Mutations in a nanobody designed against a Pedobacter transcriptional regulator

The target is a transcriptional regulator from Pedobacter, possibly a single domain of it: MTNHIGQNIRSLRKKQNWSQEKVAKGLEISIPAYSKIETGITDINIDRLHQIAAFFNVSVVDILIDEQAGSKSQEQGMITELKAKLAKREEEYIQLQAKIIDLYEKLKKI

Starting nanobody, numbered sequentially like the target: QVQLQESGGGLVQPGGSLRLSCTASESLSGLFSVGWYRQISGKERELVARIIGRAGITDYSDSVKGRFTITRDNTKNTVYLQMNSLKRGDTAVYYCNAIKLLPGLNEYIWGQGTQVTVSS

The two are predicted to dock like this:
């Protein structure tokens, strides 16, 4: 079974009514390079995946999960809920890291 | 470490205007995006507006489109949020946010927040 990452990225772009040109500019790549990402011709490395997630203001998980191949059972509902929880935990982890660094900096001043 | 400093919050009447400023401790060109989130009391933080990449692609939430304008001044490392036609529902703590791309991860940077209160 093939992962539909490129299709998920295309869907995110279409939701925003953005052209491929606009997204390519934001990602600082050529339009043909971006088009190959959407069609699945080009593999996406982890750095590019994080960049695309940041560009569309979504989590990496949102891009990786194939919503079109999903089951009509409670499994799809559970996957959606777990995906939201994971995204929330990732955000909380980043915030805690920043808070720890900030507190450590303040203790140094004492 | 990139630090973000907000200013410009305050008390304003409905229909009024405010301009928020966010100054970064480093060049804005080193950041993937800079923008504004807000936290309305009792709710989660939500995107308000952001500027993405060197091309300056703007992204606004539906609730502020046509009323808020985000701009940046690279020479001052500052991003501005012009808030017009303010409503009581815009009352929130507004946070500057930046995303910096690092190998294998995204670094999310937050300011301390500035209170905007819309009340008669």
């Amino acid at each position: 079974m093939t992962n539909h990452i490129g299709q998920n990225i295309r869907s995110l772009r279409k939701k925003q009514n953005w052209s491929q040109e606009k997204v390519a500019k934001g990602l600082e790549i050529s339009i043909p390079a971006y088009s190959k990402i959407e069609t699945g011709i080009t593999d996406i490395n982890i750095d590019r995946l994080h960049q695309i997630a940041a560009f569309f203001n979504v989590s990496v998980v949102d891009i990786l999960i194939d919503e079109q191949a999903g089951s009509k059972s409670q499994e799809q509902g559970m996957i959606t809920e777990l995906k939201a929880k994971l995204a929330k935990r990732e955000e909380e982890y980043i915030q805690l890291q920043a808070k720890i660094i900030d507190l450590y900096e303040k203790l140094k001043k004492i | 470490q990139v630090q973000l400093q907000e200013s410009g919050g305050g008390l304003v009447q409905p229909g009024g205007s405010l301009r928020l400023s966010c100054t970064a401790s480093e060049s804005l060109s080193g950041l993937f995006s800079v923008g504004w989130y807000r936290q309305i009391s009792g709710k989660e933080r939500e995107l308000v507006a952001r500027i993405i990449g060197r091309a300056g692609i703007t992204d606004y939430s539906d609730s502020v489109k046509g009323r808020f304008t985000i701009t940046r001044d690279n020479t001052k490392n500052t991003v501005y949020l012009q808030m017009n036609s303010l409503k009581r529902g815009d009352t929130a703590v507004y946070y500057c946010n930046a995303i910096k791309l690092l190998p294998g991860l995204n670094e999310y940077i937050w300011g301390q927040g500035t209170q905007v209160t819309v009340s008669s």

All structures and effects described here are computed predictions, not measurements.

Step 1 puts tyrosine in place of Ile52 in the nanobody's CDR2, and predicted affinity is much lower. Isoleucine rests against target Phe55, whereas the variant cannot be placed on the target with confidence. A long, rigid ring probably does not fit this hydrophobic contact. The starting design remains the template, the best design so far, on which each step is made.

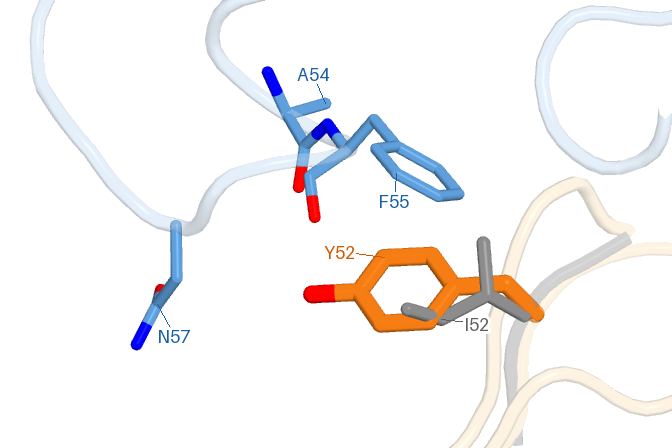
Tyrosine in place of Ile52, overlaid on the earlier pose near target Ala54, Phe55 and Asn57, with the old side chain gray, the new one orange and target residues blue. In every panel, a dashed line is a polar contact in that particular model; the text goes by what most predictions agree on, which may be fewer bonds.

In step 2, tyrosine in place of Asn106 in CDR3 is computed to be unfavorable. Asparagine lies against target His50 and hydrogen bonds to its backbone. With tyrosine no reliable pose emerges, perhaps because the ring is too bulky so close to the target helix. Asn106 stays.

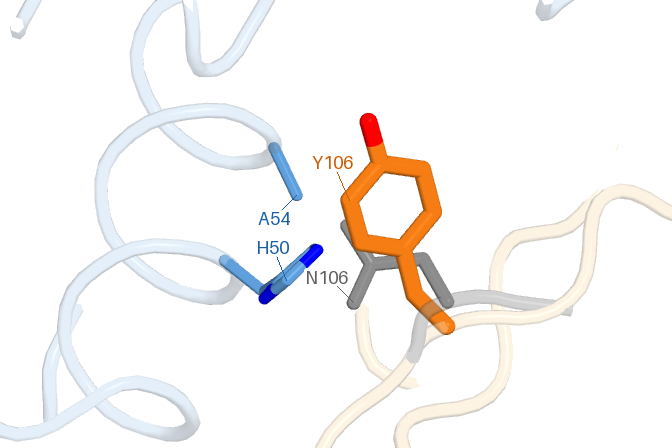
Tyrosine in place of Asn106, overlaid on the earlier pose beside target His50 and Ala54.

Step 3 introduces phenylalanine in place of Leu105, also in CDR3, and computed binding goes up. Both side chains only graze target His50, so the contacts do not explain the gain. Phe105 enters the template.

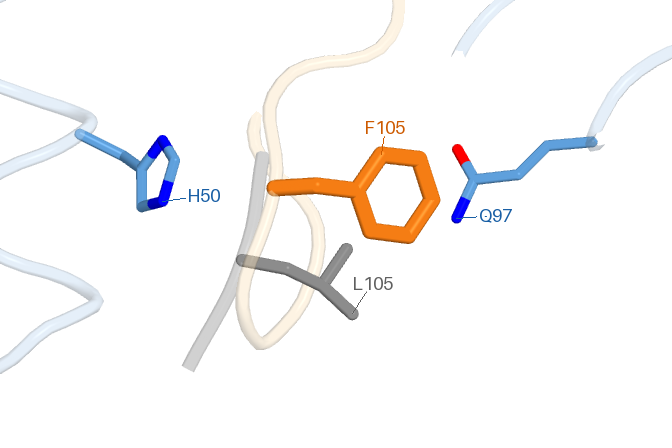
Phenylalanine in place of Leu105, with target His50 and Gln97.

Step 4 combines histidine in place of Arg50 in CDR2 with methionine in place of Asn106 and valine in place of Tyr108 in CDR3. Predicted affinity is far lower. In the template, Arg50 hydrogen bonds to the backbone of target Ala54 and Phe55, Asn106 bonds to that of His50, and Tyr108 has no lasting contact. The variant has no dependable pose. Histidine may be too short to replace arginine, and methionine cannot donate a side-chain hydrogen bond, but their effects cannot be separated. None of the mutations is kept.

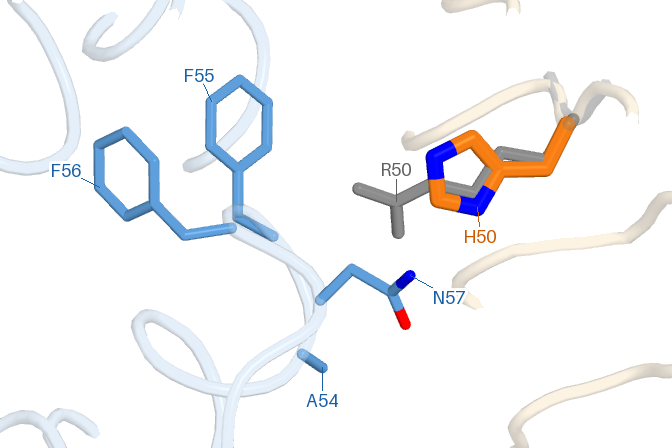
Histidine in place of Arg50, overlaid on the earlier pose near target Ala54, Phe55, Phe56 and Asn57.

With threonine in place of Ser33 in CDR1, step 5 raises computed binding. Serine has no consistent contact, while threonine brushes target Ala54 and the nanobody shifts its pose. The added methyl group may help seat the loop, although so light a contact is an incomplete explanation. Thr33 is carried forward.

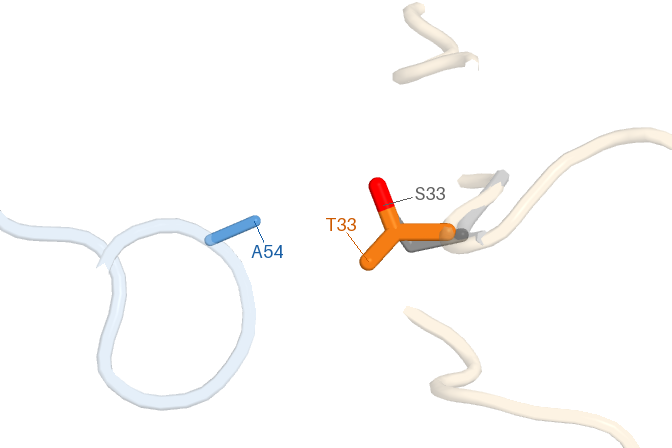
Threonine in place of Ser33 beside target Ala54, with the old binder overlaid on the new pose.

Step 6 places asparagine in place of Phe32 in CDR1, and glycine in place of both Leu102 and Phe105 in CDR3. The combination is computed to be strongly unfavorable. Phe32 covers target Gln51, Ala54 and Phe55, while Leu102 and Phe105 sit lightly against Asp47 and His50, respectively. The variant's placement is uncertain. Lost hydrophobic surface and a more flexible CDR3 could both contribute, and the template is unchanged.

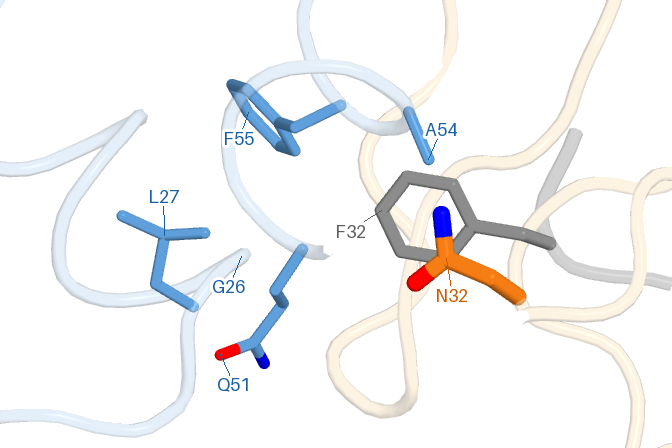
Asparagine in place of Phe32, with target Gly26, Leu27, Gln51, Ala54 and Phe55.

Step 7 has serine in place of Gly30, leucine in place of Phe32 and serine in place of Phe105, and computed binding goes down sharply. Gly30, in CDR1, has no regular contact to lose, but the rings facing target Gln51, Ala54 and Phe55 and skimming His50 are both removed. Again the pose is unresolved. Leucine is hydrophobic but lacks a broad, flat face, which may matter at position 32, though no one mutation can be blamed. All are discarded.

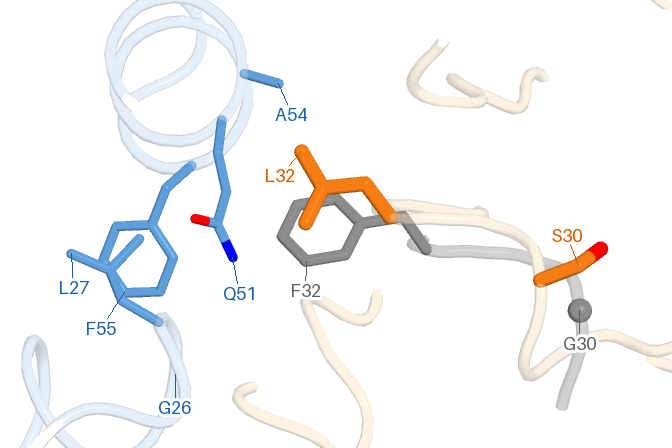
Leucine in place of Phe32 and serine in place of Gly30, with target Gly26, Leu27, Gln51, Ala54 and Phe55.

Step 8 has serine in place of Gly30, tyrosine in place of Phe32 and serine in place of Asn106, and predicted affinity is higher. Tyr32 keeps the packing on target Gln51, Ala54 and Phe55 and adds a hydrogen bond to the backbone of Gly26, as its hydroxyl allows. Ser30 makes no stable contact, and Ser106 gives up the hydrogen bond to His50, which it now meets only lightly. The pose moves, and nanobody Ile57 gains packing on target Lys25. The tyrosine's bond is a plausible source of the gain, but this step does not isolate it. All three mutations join the template.

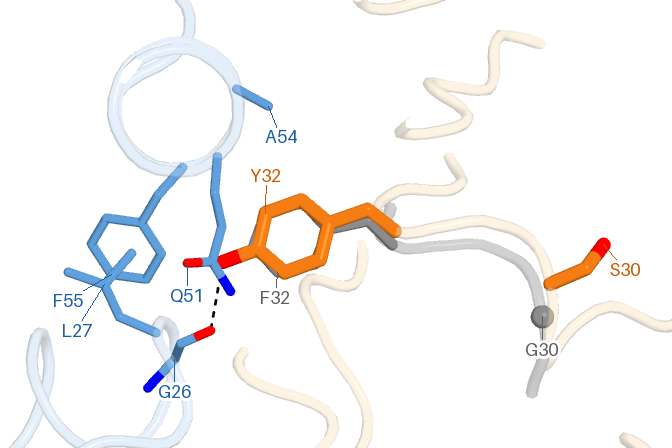
Tyrosine in place of Phe32 and serine in place of Gly30, with target Gly26, Leu27, Gln51, Ala54 and Phe55.

In step 9, phenylalanine in place of Ile99 in CDR3 lowers computed binding. Either residue packs against target Ala54. However, the backbone of nanobody Gly104 loses a hydrogen bond to target His50, while that of nanobody Arg54 gains one to Glu28. The larger ring may nudge CDR3 out of position. Ile99 is retained.

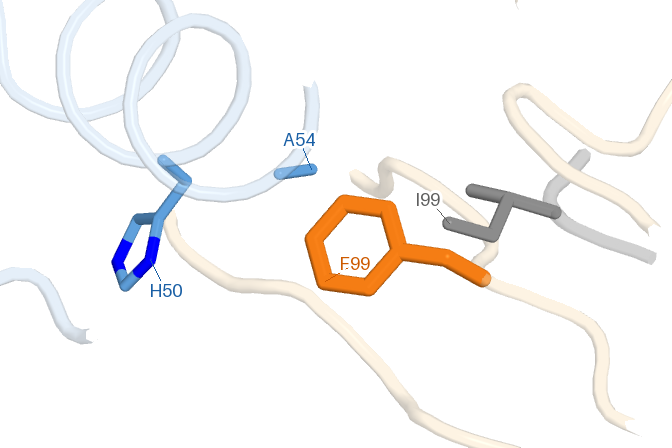
Phenylalanine in place of Ile99, with target His50 and Ala54.

Step 10 puts glutamine in place of Tyr32, and predicted affinity is much lower. The hydrogen bond to target Gly26 and the packing on Phe55 disappear, leaving only glancing contacts with Gly26, Gln51 and Ala54. This single mutation suggests that a flexible polar side chain cannot stand in for the ring, even though it can form hydrogen bonds. Tyr32 stays.

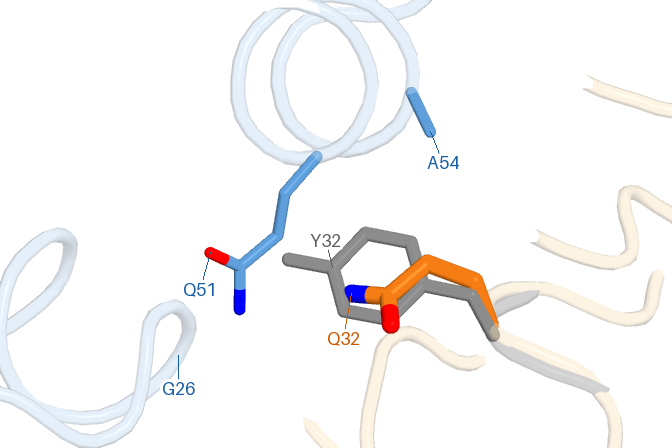
Glutamine in place of Tyr32 near target Gly26, Gln51 and Ala54, with the old binder overlaid on the new pose.

Asparagine in place of Ile99, in step 11, leaves computed binding about the same. Packing on target Ala54 fades to a light touch at no clear cost. Taken with step 9, this suggests that avoiding bulk matters more here than being hydrophobic. The template keeps isoleucine.

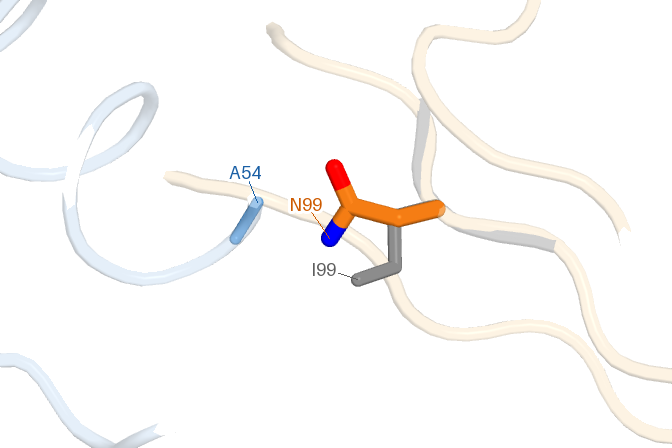
Asparagine in place of Ile99 beside target Ala54, with the old binder overlaid on the new pose.

Step 12 combines glutamine in place of Tyr32, asparagine in place of Arg54 in CDR2 and tyrosine in place of Ile99. Computed binding goes down steeply. The template's Arg54 forms a salt bridge with target Glu28, which neutral asparagine cannot do, and the mutations also remove the ring by Gly26 and Phe55 and add bulk by Ala54. No trustworthy pose results. Since Gln32 alone causes a large predicted loss, the value of the salt bridge remains unknown. The set is dropped.

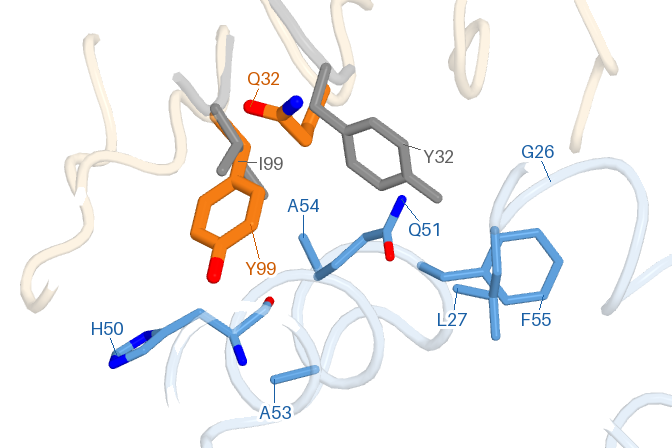
Glutamine in place of Tyr32 and tyrosine in place of Ile99, overlaid on the earlier pose near target Gly26, Leu27, His50, Gln51, Ala53, Ala54 and Phe55.

In step 13, lysine in place of Arg50 is computed to be unfavorable. Lysine preserves the charge and the hydrogen bonds to the backbone of target Ala54 and Phe55, but not the packing on Asn57. A new bond from the backbone of nanobody Arg54 to target Glu28 does not compensate. Arginine's flat guanidinium group probably supplies useful surface as well as hydrogen bonds, and Arg50 remains.

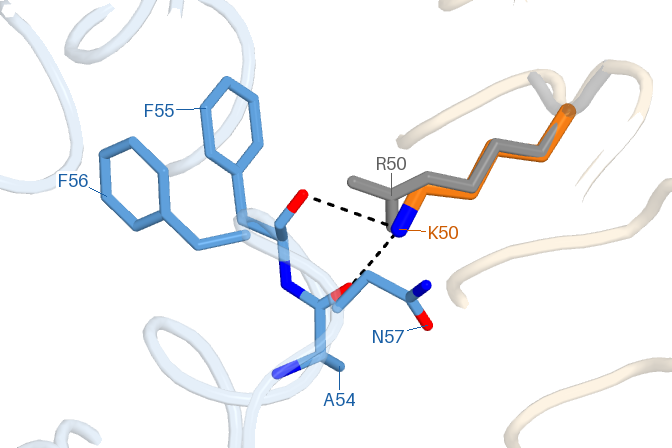
Lysine in place of Arg50 near target Ala54, Phe55, Phe56 and Asn57, with the old binder overlaid on the new pose.

Step 14 brings valine in place of Ile57 in CDR2, leucine in place of Phe105 and proline in place of Tyr108, with predicted affinity essentially unchanged. Valine lies against target Lys22 and Lys25 as isoleucine does, Leu105 still skims His50, and proline loses a marginal contact with Val58. The backbones of nanobody Arg54 and Thr58 gain hydrogen bonds to target Glu28 and Lys22, respectively. Because step 3 favors phenylalanine at 105, opposing effects may cancel here. The template is unchanged.

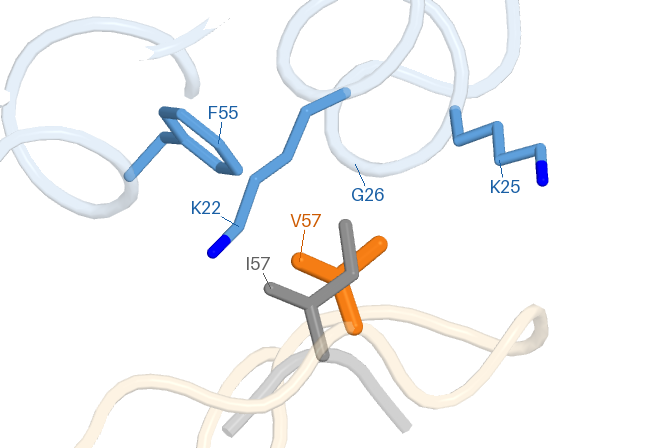
Valine in place of Ile57, with target Lys22, Lys25, Gly26 and Phe55.

Step 15 introduces valine in place of Tyr32, valine in place of Ile52 and isoleucine in place of Leu101 in CDR3. Predicted affinity is far lower. Tyr32 and Ile52 both press on target Phe55, and Leu101 packs against His50 and Gln51, but the variant finds no convincing pose. Shortening both side chains around Phe55 may leave it poorly covered, although the mutation at 101 could also contribute. None is adopted.

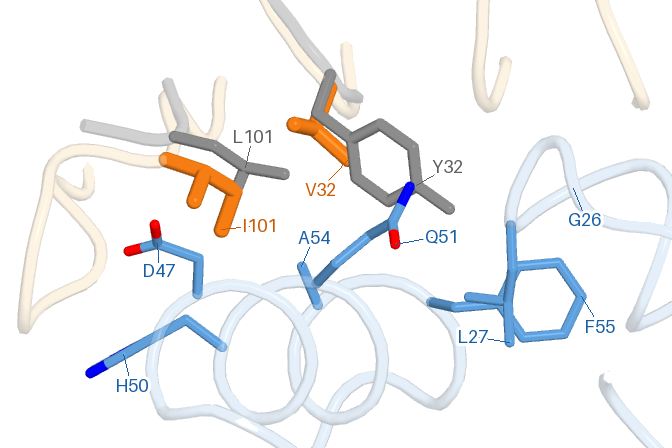
Valine in place of Tyr32 and isoleucine in place of Leu101, overlaid on the earlier pose near target Gly26, Leu27, Asp47, His50, Gln51, Ala54 and Phe55.

Step 16, with phenylalanine in place of Tyr32, isoleucine in place of Leu101 and methionine in place of Phe105, is computed to be strongly unfavorable. Phe32 still covers target Gln51, Ala54 and Phe55 but lacks the hydrogen bond to Gly26. Ile101 keeps the contacts with His50 and Gln51, and Met105 the faint one with His50. The missing hydroxyl is the clearest difference, but earlier templates tolerate Phe32, so altered side-chain shapes in CDR3 may share the responsibility. The template stands.

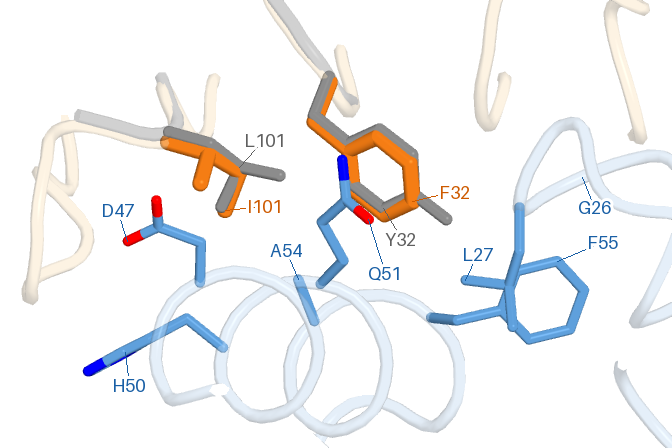
Phenylalanine in place of Tyr32 and isoleucine in place of Leu101 near target Gly26, Leu27, Asp47, His50, Gln51, Ala54 and Phe55, with the old binder overlaid on the new pose.

In step 17, tyrosine in place of Ala55 in CDR2 makes little difference to computed binding. The ring extends alanine's contact with target Lys25 to Glu28, while nanobody Arg54 trades its salt bridge with Glu28 for a backbone hydrogen bond. The gain and loss may offset each other. Ala55 is kept.

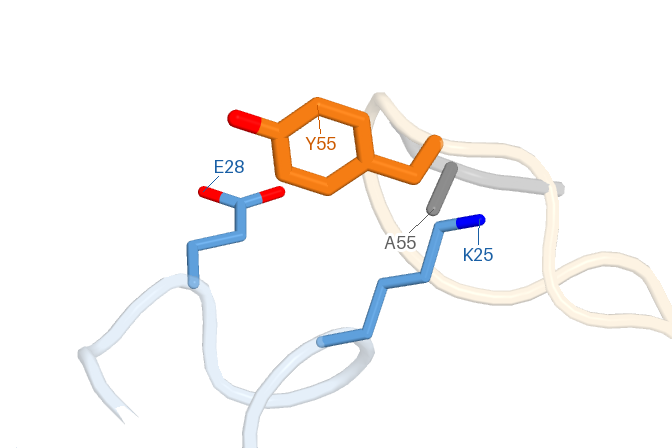
Tyrosine in place of Ala55, with target Lys25 and Glu28.

The best design overall is the template from step 8, carrying Ser30, Tyr32, Thr33, Phe105 and Ser106. Its interface is modelled with confidence, and its predicted affinity is much higher than that of the starting nanobody.

Final sequence: QVQLQESGGGLVQPGGSLRLSCTASESLSSLYTVGWYRQISGKERELVARIIGRAGITDYSDSVKGRFTITRDNTKNTVYLQMNSLKRGDTAVYYCNAIKLLPGFSEYIWGQGTQVTVSS

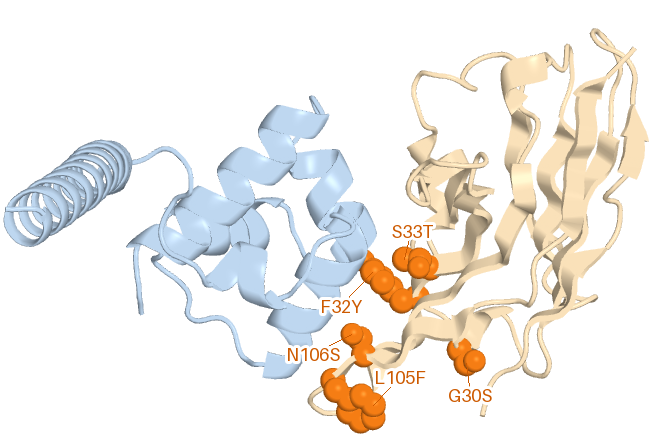
The whole final complex, with the target pale blue, the binder pale orange and side chains that differ from the start as orange spheres.

On this target, the predictions favor a binder that covers the helical patch of His50, Gln51, Ala54 and Phe55 and hydrogen bonds to the exposed backbone around it. At the center, they favor tyrosine at nanobody position 32, for its ring and its bond to target Gly26, isoleucine at 52 against Phe55, and arginine at 50, bonding to the Ala54 and Phe55 backbone while packing on Asn57. Threonine at 33 and phenylalanine at 105 each help despite sparse contacts. Leu101 packs on target His50 and Gln51, and the Gly104 backbone bonds to Asp47 and His50. Further out, nanobody Tyr37 meets target Asn57, Asp59 meets Trp18, Arg54 pairs with Glu28, and Ala55 and Ile57 lie against the helix bearing Lys22 and Lys25, where some variation appears tolerated. The predictions favor compact side chains at 99 and 106, and argue against aromatic rings at 52, 99 or 106, lysine at 50, and removal of the ring at 32.